The target is an HTH merR-type domain-containing protein from Actinomycetes.

Target sequence: MTTYRISQLAERSGVPATTLRFYEDAGLLPADRTPSGYRVYGEDAVERLAFISSAKLLGLALEEIRELLDVREEGVCASVRARMLPLAADRIAETDGRIAELRAFSAWCRRIGSGSFAAGHRTARKPCP

Starting antibody Fv, numbered sequentially along each chain: VH: QVQLKQSDAELVKPGASVKISCKASGYTFTSSSIHWVKQKPEQGLDWIGYIIPKLNLEKYNEKFKDKVTLTADKSSSTASMHLNSLTSEDSAVYFCKRGSHRDDYWGQGTTLTVSS VL: DILMTQSHKFMSTSVGDRVSITCKASQDIYNLLAWYQQKPGRSPKVLIYSASNRHTGVPDRFTGSGSGTDFTLTISNVQSEDLTDYFCQQYKKSPYTFGVGTKLELK

Structure prediction before any mutation:
């Protein structure tokens, strides 16, 4: 069974060690201790961190994530997933809207950079952006 | 400032139902769960459950799952606990609390007395 | 369900003394324990979270210690306002059970 010290878990999960300590204080990431007092984590901590990261992207607060981790550990993963699906759908729609806005901005920038204003729009009701 | 204001004390007869409300102010209601706690002098504190308004998700202590229904109304920023089929064992002070252990925002408590 | 045992329902002390209130979990709860103070007719108040972290505004005389199954709330230099009820609560696994409480009384 692979175990990690906090720095190894940070490398394995991509989550900074300072954030891991904060999660421990918030009750999201309990750690076992060696007899000498070092924090140790198993592979389940890696999966737990992945869930925390995903739930944060869906806009859940850390307290709500801790409560969901409790429900998830009781083996009711389908119930947690079902409650999170509408949030994921909302987040996808929001992200798609942001992509469309960025694409429109990029196109506007290309018209300015390519000289579209210099070549064609000097002669008529040129709106200032 | 964060405030949880609970409904007034209730005196009810056995077999009836009651709703205890917890109106939140001073923060975004959907940013935190609401936990409920029962207190009887001889039995101490019992954790009843929570509701997460953002997810419309409730979690119950099995001890209370057939007695209690938790709801949240986002438009009024109010969490409610519905107790059914009341008996004298339901006589207690009931508290709502914002979030988990790190927050220290409690309602003032609602005394429920079930008496024939 | 995780049983939280506070072995002394009552403890006697004097103003200025040091007292330790204990709480034992029926299984490993790591550091996922909070201590509450409750005065008569009032709502509970968080003193300690994560077994050892003082909540904002809690005096330094309150110290939490322990992990795993055995936890202690130590009150140094007891003040008259500290003579009230203390509860532990675990939040590792629902139901988030409380100890029965310890009432601190004047000797």
């Amino acid at each position: 069974m692979t175990t990690y010290r906090i720095s190894q878990l940070a490398e394995r999960s991509g989550v900074p060690a300072t954030t891991l300590r904060f999660y421990e204080d918030a009750g999201l990431l309990p750690a076992d201790r060696t007899p000498s007092g070092y924090r140790v984590y198993g592979e389940d901590a890696v999966e737990r961190l992945a869930f925390i990261s995903s739930a944060k992207l869906l806009g859940l607060a850390l307290e709500e994530i801790r409560e969901l981790l409790d429900v998830r550990e009781e083996g009711v993963c389908a119930s947690v997933r079902a409650r999170m699906l509408p949030l994921a759908a909302d987040r996808i729609a929001e992200t798609d809207g942001r992509i469309a806005e960025l694409r429109a901005f990029s196109a506007w920038c290309r018209r300015i950079g390519s000289g579209s204003f210099a070549a064609g729009h000097r002669t008529a009701r040129k709106p200032c952006p | 400032q964060v405030q949880l204001k609970q409904s007034d004390a209730e005196l009810v007869k056995p077999g009836a139902s009651v709703k205890i409300s917890c109106k939140a102010s001073g923060y975004t209601f959907t940013s935190s769960s609401i936990h409920w706690v029962k207190q009887k002098p001889e039995q101490g504190l019992d954790w009843i459950g929570y509701i997460i308004p953002k997810l419309n998700l409730e979690k119950y202590n099995e001890k209370f799952k057939d007695k209690v229904t938790l709801t949240a109304d986002k438009s009024s920023s109010t969490a409610s606990m519905h107790l059914n089929s009341l008996t004298s064992e339901d006589s207690a002070v009931y508290f709502c609390k914002r979030g988990s252990h790190r927050d220290d925002y409690w309602g003032q408590g609602t005394t429920l007395t079930v008496s024939s | 369900d995780i049983l939280m045992t506070q072995s002394h329902k009552f403890m006697s002390t004097s103003v200025g003394d040091r007292v330790s209130i204990t709480c034992k979990a029926s299984q490993d709860i790591y550091n996922l324990l909070a201590w509450y103070q409750q005065k008569p007719g009032r709502s509970p108040k968080v003193l300690i979270y994560s077994a050892s972290n003082r909540h904002t505004g809690v005096p330094d005389r309150f110290t939490g210690s322990g992990s795993g199954t055995d936890f202690t709330l130590t009150i140094s230099n007891v003040q008259s306002e500290d003579l009230t009820d203390y509860f532990c609560q675990q939040y590792k696994k629902s139901p988030y059970t409380f100890g029965v409480g310890t009432k601190l009384e004047l000797k």

Every structure and binding outcome here comes from computation rather than experiment.

## Step 1

Q: What happens to affinity when heavy-chain K54I and D103G and light-chain Y30R are introduced?

A: Predicted affinity holds steady. Heavy-chain position 54 shifts from target L60 to L87, and D103G removes an acid beside target E63. Light-chain R30 only grazes the target, where tyrosine packed against P30 and A31. Hydrogen bonds come and go elsewhere, so gains and losses may cancel. The starting design remains the parent.

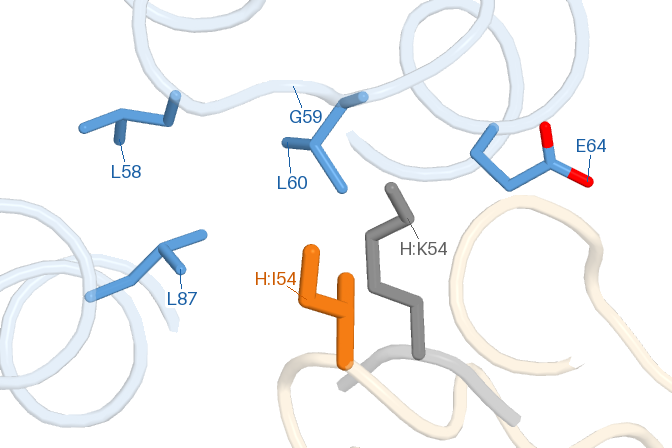
Heavy-chain K54I near target L60 and L87, with the old side chain gray, the new one orange and target residues blue. Here and below, any dashes link polar atoms that lie close in one sampled model; a bond that most other predictions lack is treated as absent in the text.

## Step 2

Q: What happens to binding when the binder carries heavy-chain S33Y and H35Y and light-chain K93S?

A: Predicted binding deteriorates sharply, leaving no reliable pose. Heavy-chain S33 and H35 both hydrogen-bond to target E67 in the parent, and two tyrosines may crowd that acid.

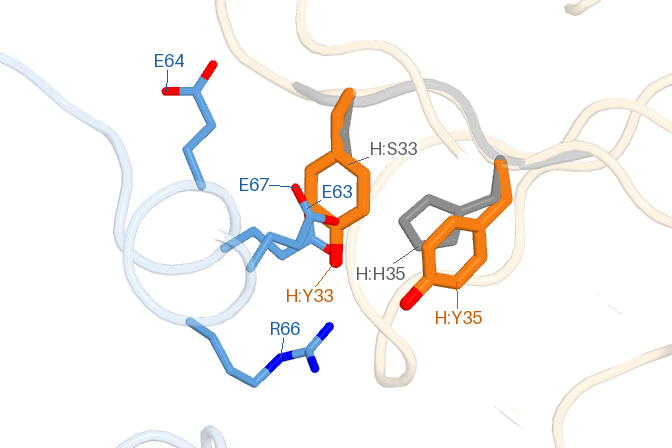
Heavy-chain S33Y and H35Y, overlaid on the parent's pose near target E67.

## Step 3

Q: Would heavy-chain S32K with light-chain L32A and S94Q make binding worse or better?

A: Much worse, by prediction, with placement uncertain. In the parent, heavy-chain S32 hydrogen-bonds to target E63, light-chain L32 rests on target G27, and light-chain S94 bonds to target D70 and E74. Disturbing any of these could be responsible.

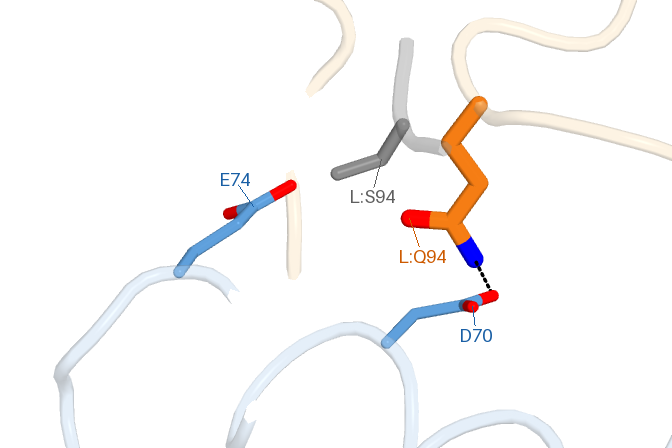
Light-chain S94Q beside target D70 and E74.

## Step 4

Q: Does the variant with heavy-chain L55W and light-chain Y96K gain or lose affinity?

A: It loses predicted affinity and has no dependable pose. Heavy-chain L55 nestles among target L60, L68, R83 and L87, where tryptophan may not fit. Lysine could complement target D70, but it replaces a ring that both packs against and hydrogen-bonds to that residue.

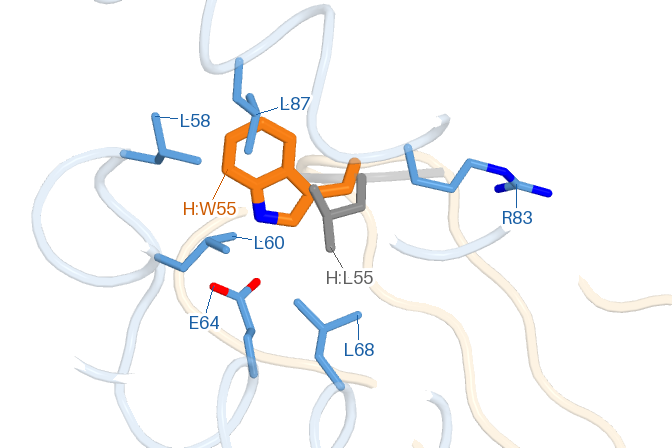
Heavy-chain L55W, overlaid on the parent's pose among target L60, L68, R83 and L87.

## Step 5

Q: How does affinity respond to heavy-chain S31H, Y50K and N56D?

A: Predicted affinity falls, and the binding position is unclear. The parent's Y50 packs against target E67 and bonds to its backbone, while N56 bonds to target R83 through its own backbone. The new charges look complementary, but may not make up for losing the ring.

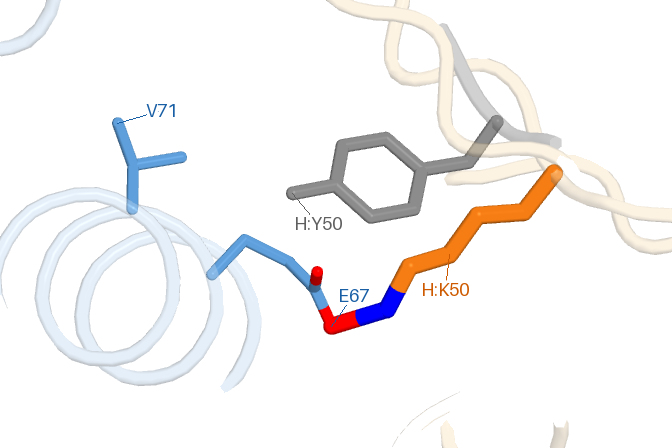
Heavy-chain Y50K near target E67 and V71.

## Step 6

Q: What happens to binding with heavy-chain L55W and light-chain N31Y and S94H?

A: Modelled binding deteriorates badly, without a trustworthy pose. Light-chain N31 only brushes target E24, so suspicion falls more on enlarging two well-connected residues, heavy-chain L55 and light-chain S94.

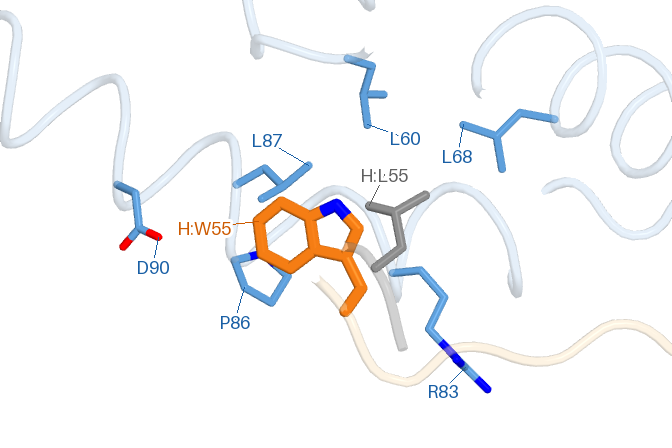
Heavy-chain L55W, overlaid on the parent's pose near target L60, L68, R83 and L87.

## Step 7

Q: Would heavy-chain S32A and D103H with light-chain Y30G make binding worse or better?

A: Neither, the prediction says. Heavy-chain A32 gives up the hydrogen bond to target E63, and H103 removes a like charge near it. Light-chain G30 loses the packing on target P30 and A31. These contacts seem dispensable here, unless charge relief masks their loss. The parent stays.

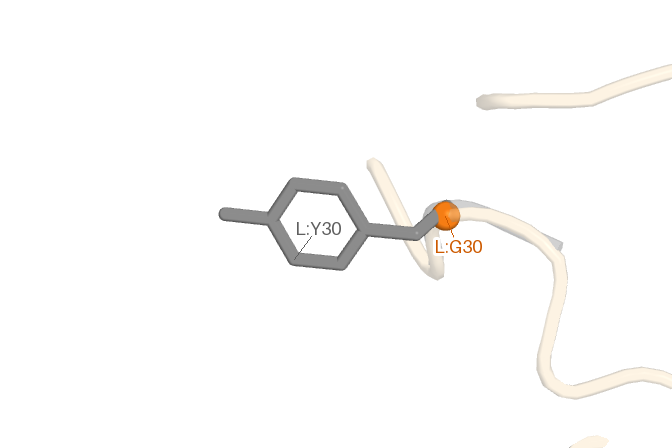
Light-chain Y30G, with the old binder overlaid on the new pose and no target residue close enough to draw.

## Step 8

Q: Does the variant with heavy-chain S33Y and light-chain S94W gain or lose affinity?

A: It loses a great deal of predicted affinity and cannot be placed reliably. Two serines that hydrogen-bond to target acids, E67 for heavy-chain S33 and D70 and E74 for light-chain S94, become large aromatics. Space is probably tight at one or both sites.

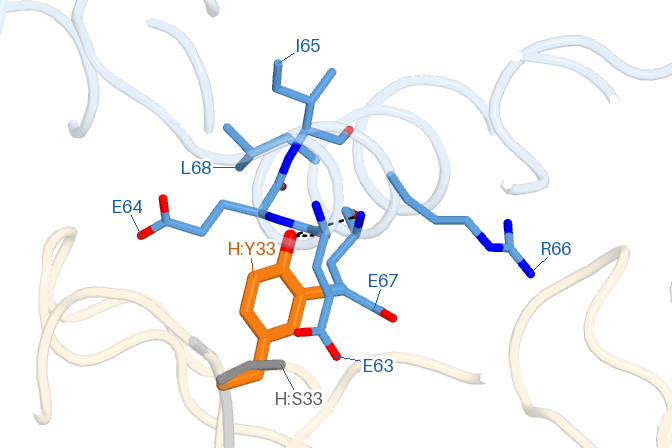
Heavy-chain S33Y near target E63, E64 and E67.

## Step 9

Q: What happens to affinity when heavy-chain I52R and L57F and light-chain Y30R are introduced?

A: Predicted affinity falls steeply, with no convincing pose. In the parent, heavy-chain I52 packs against target E64, and L57 against target R83. Light-chain Y30R was tolerated in step 1, which points toward the heavy-chain pair without separating them.

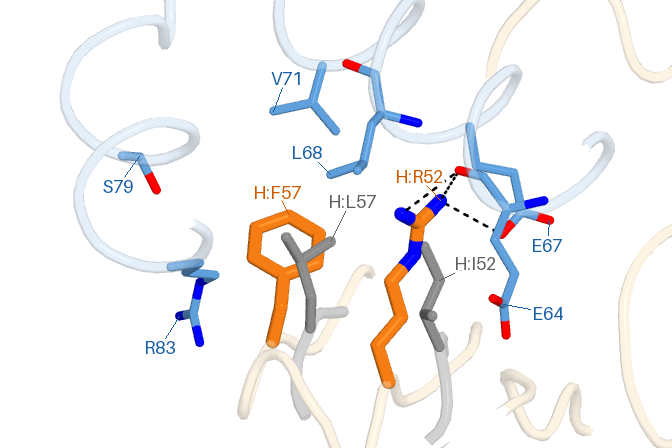
Heavy-chain I52R and L57F near target E64, L68, V71 and R83.

## Step 10

Q: How does binding respond to heavy-chain L57D and S100Q and light-chain S94L?

A: Computed binding deteriorates severely, and the pose is unresolved. Aspartate replaces the leucine lying against target R83, and glutamine lengthens a serine closely bonded to target E63. Light-chain L94 lacks the hydroxyl that met target D70 and E74. Each could contribute.

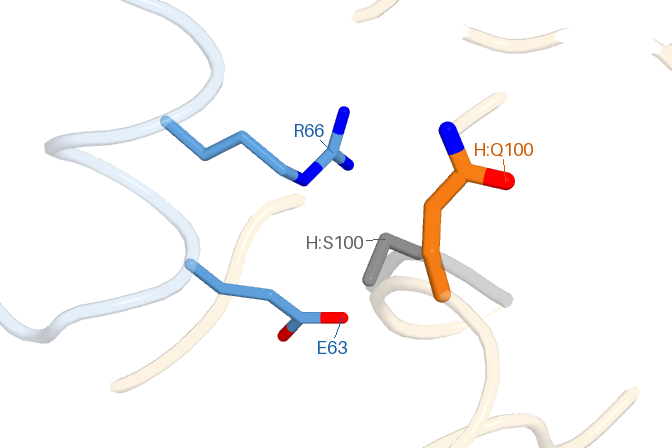
Heavy-chain S100Q, overlaid on the parent's pose beside target E63 and R66.

## Step 11

Q: Would heavy-chain L57F, G99A and H101I make binding worse or better?

A: Better, by prediction. F57 moves from target R83 onto L68, V71 and V80, a hydrophobic patch suited to an aromatic ring. Positions 99 and 101 previously only skimmed the target; now A99 packs against target E63, and I101 against target A26, L62 and E63. The added packing plausibly outweighs two hydrogen bonds lost elsewhere, and it makes I52R the likelier problem in step 9. This variant becomes the parent.

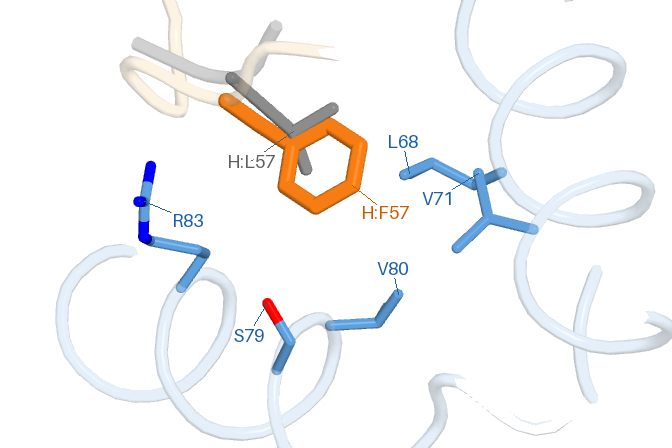
Heavy-chain L57F among target L68, V71, V80 and R83.

## Step 12

Q: Does the variant with heavy-chain F57L and light-chain Y30G gain or lose affinity?

A: It loses predicted affinity. Leucine leaves the hydrophobic patch and returns to target R83, while glycine forfeits packing on target P30 and a hydrogen bond to target D32. Since Y30G was tolerated in step 7, losing phenylalanine is the likelier cause. The parent keeps F57.

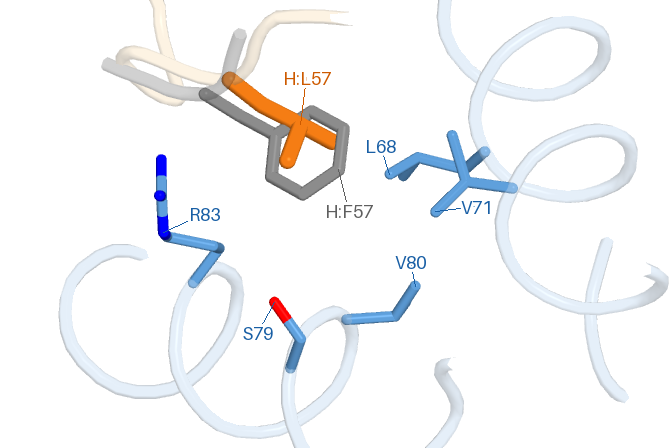
Heavy-chain F57L near target L68, V71, V80 and R83.

## Step 13

Q: What happens to affinity when heavy-chain S31R and K54L and light-chain K93R are introduced?

A: Predicted affinity rises. Heavy-chain R31 reaches the backbone of target G59 with a hydrogen bond, where serine hardly made contact. L54 keeps lysine's packing on target G59, L60 and L87 without bringing a charge to that nonpolar surface. Light-chain R93 turns a glancing contact into salt bridges with target D70 and E73. Credit cannot be divided, and all three carry forward.

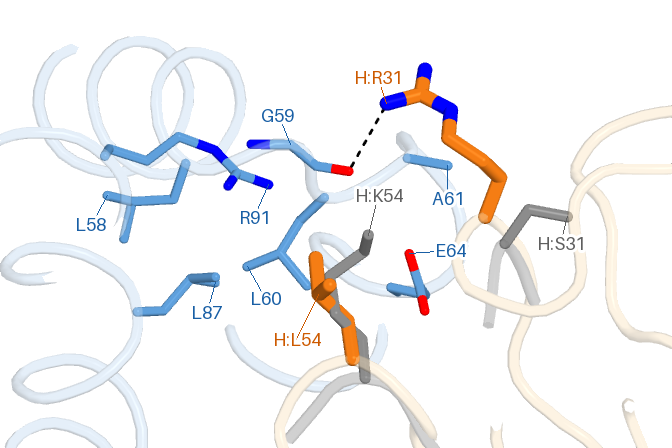
Heavy-chain K54L and S31R near target G59, L60, A61 and L87.

## Step 14

Q: What happens to binding when the binder carries heavy-chain S32A and light-chain Y30R?

A: Binding is predicted to improve. The local contacts do not explain why: heavy-chain position 32 still grazes target E64, and light-chain position 30 still packs on target P30. A salt bridge appears elsewhere, between heavy-chain E58 and target R83, and may help. This becomes the parent.

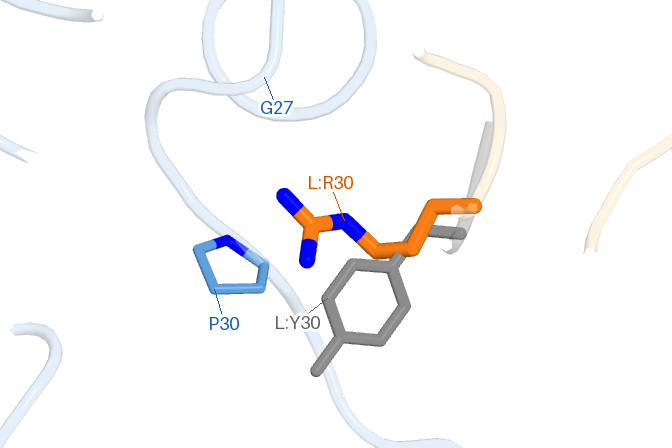
Light-chain Y30R beside target G27 and P30.

## Step 15

Q: Would light-chain A51G and S52Y make binding worse or better?

A: Neither, by prediction. Neither original residue holds a steady contact. Y52 adds a hydrogen bond to target D25, but light-chain R93 loses both salt bridges, perhaps offsetting it. The parent is retained.

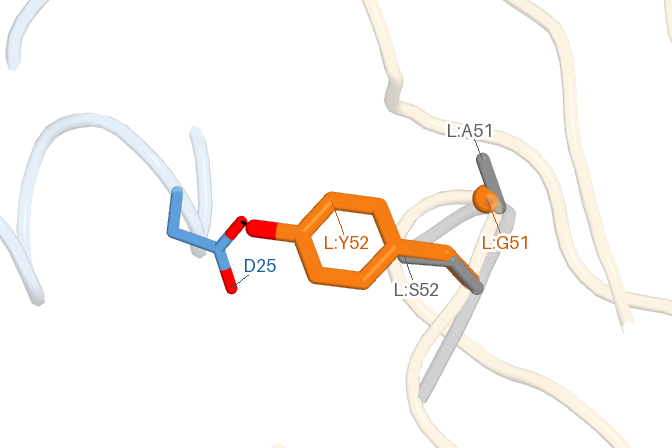
Light-chain S52Y and A51G near target D25.

## Step 16

Q: Does the variant with heavy-chain D103G and light-chain S52Y gain or lose affinity?

A: Neither; predicted affinity is about unchanged. Heavy-chain position 103 has no lasting contact before or after. Light-chain Y52 bonds to and packs against target D25, while light-chain Y91 loses its packing on target R66, possibly an even trade. Neither substitution is kept.

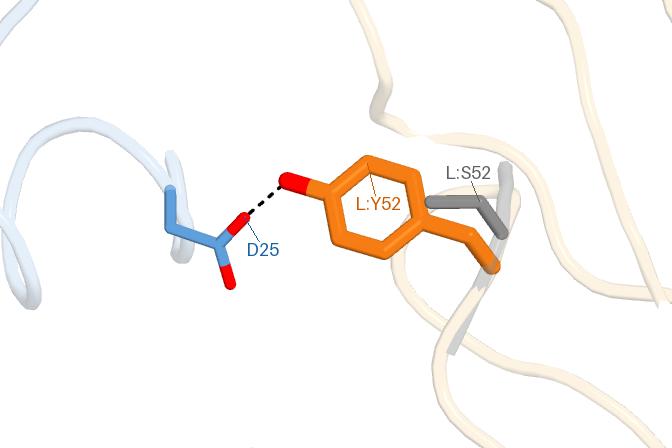
Light-chain S52Y beside target D25.

## The final design

The best design comes from step 14, with a confidently modelled interface and far better predicted binding than the start. It carries heavy-chain S31R, S32A, K54L, L57F, G99A and H101I, plus light-chain Y30R and K93R.

Final sequence: VH: QVQLKQSDAELVKPGASVKISCKASGYTFTRASIHWVKQKPEQGLDWIGYIIPLLNFEKYNEKFKDKVTLTADKSSSTASMHLNSLTSEDSAVYFCKRASIRDDYWGQGTTLTVSS VL: DILMTQSHKFMSTSVGDRVSITCKASQDIRNLLAWYQQKPGRSPKVLIYSASNRHTGVPDRFTGSGSGTDFTLTISNVQSEDLTDYFCQQYKRSPYTFGVGTKLELK

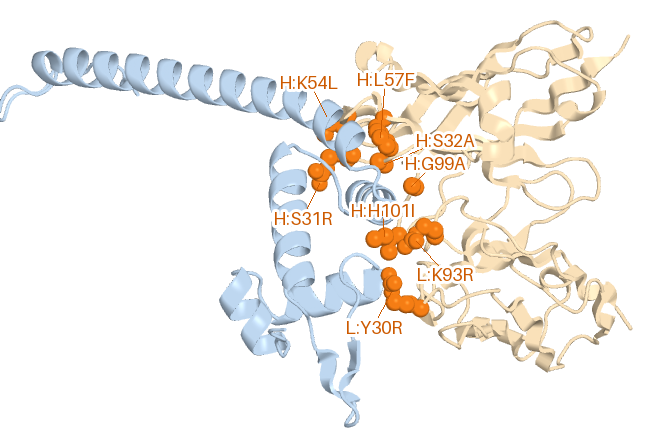
The final complex, with the target pale blue, the binder pale orange and side chains that differ from the start as orange spheres.

## What this target wants

The predictions favor hydrophobic side chains on the target's nonpolar patches. Heavy-chain L54 and L55 cover target L60 and its neighbors, F57 covers target L68, V71 and V80, and I101 meets target A26. Heavy-chain I52 packs against target E64 and L68.

The target's acids appear to want well-placed polar partners: heavy-chain S33 and H35 for E67, with Y50 packed alongside, and light-chain S94 and Y96 for D70 and E74. Long basic residues suit the periphery, where light-chain R93 pairs with target D70 and E73, heavy-chain K59 pairs with target E74, and heavy-chain R31 reaches the backbone of target G59.

The predictions discourage added bulk at heavy-chain 33 and 55 or light-chain 94, and positive charges replacing heavy-chain Y50, I52 or light-chain Y96. Those substitutions always came with others, so individual blame remains an inference.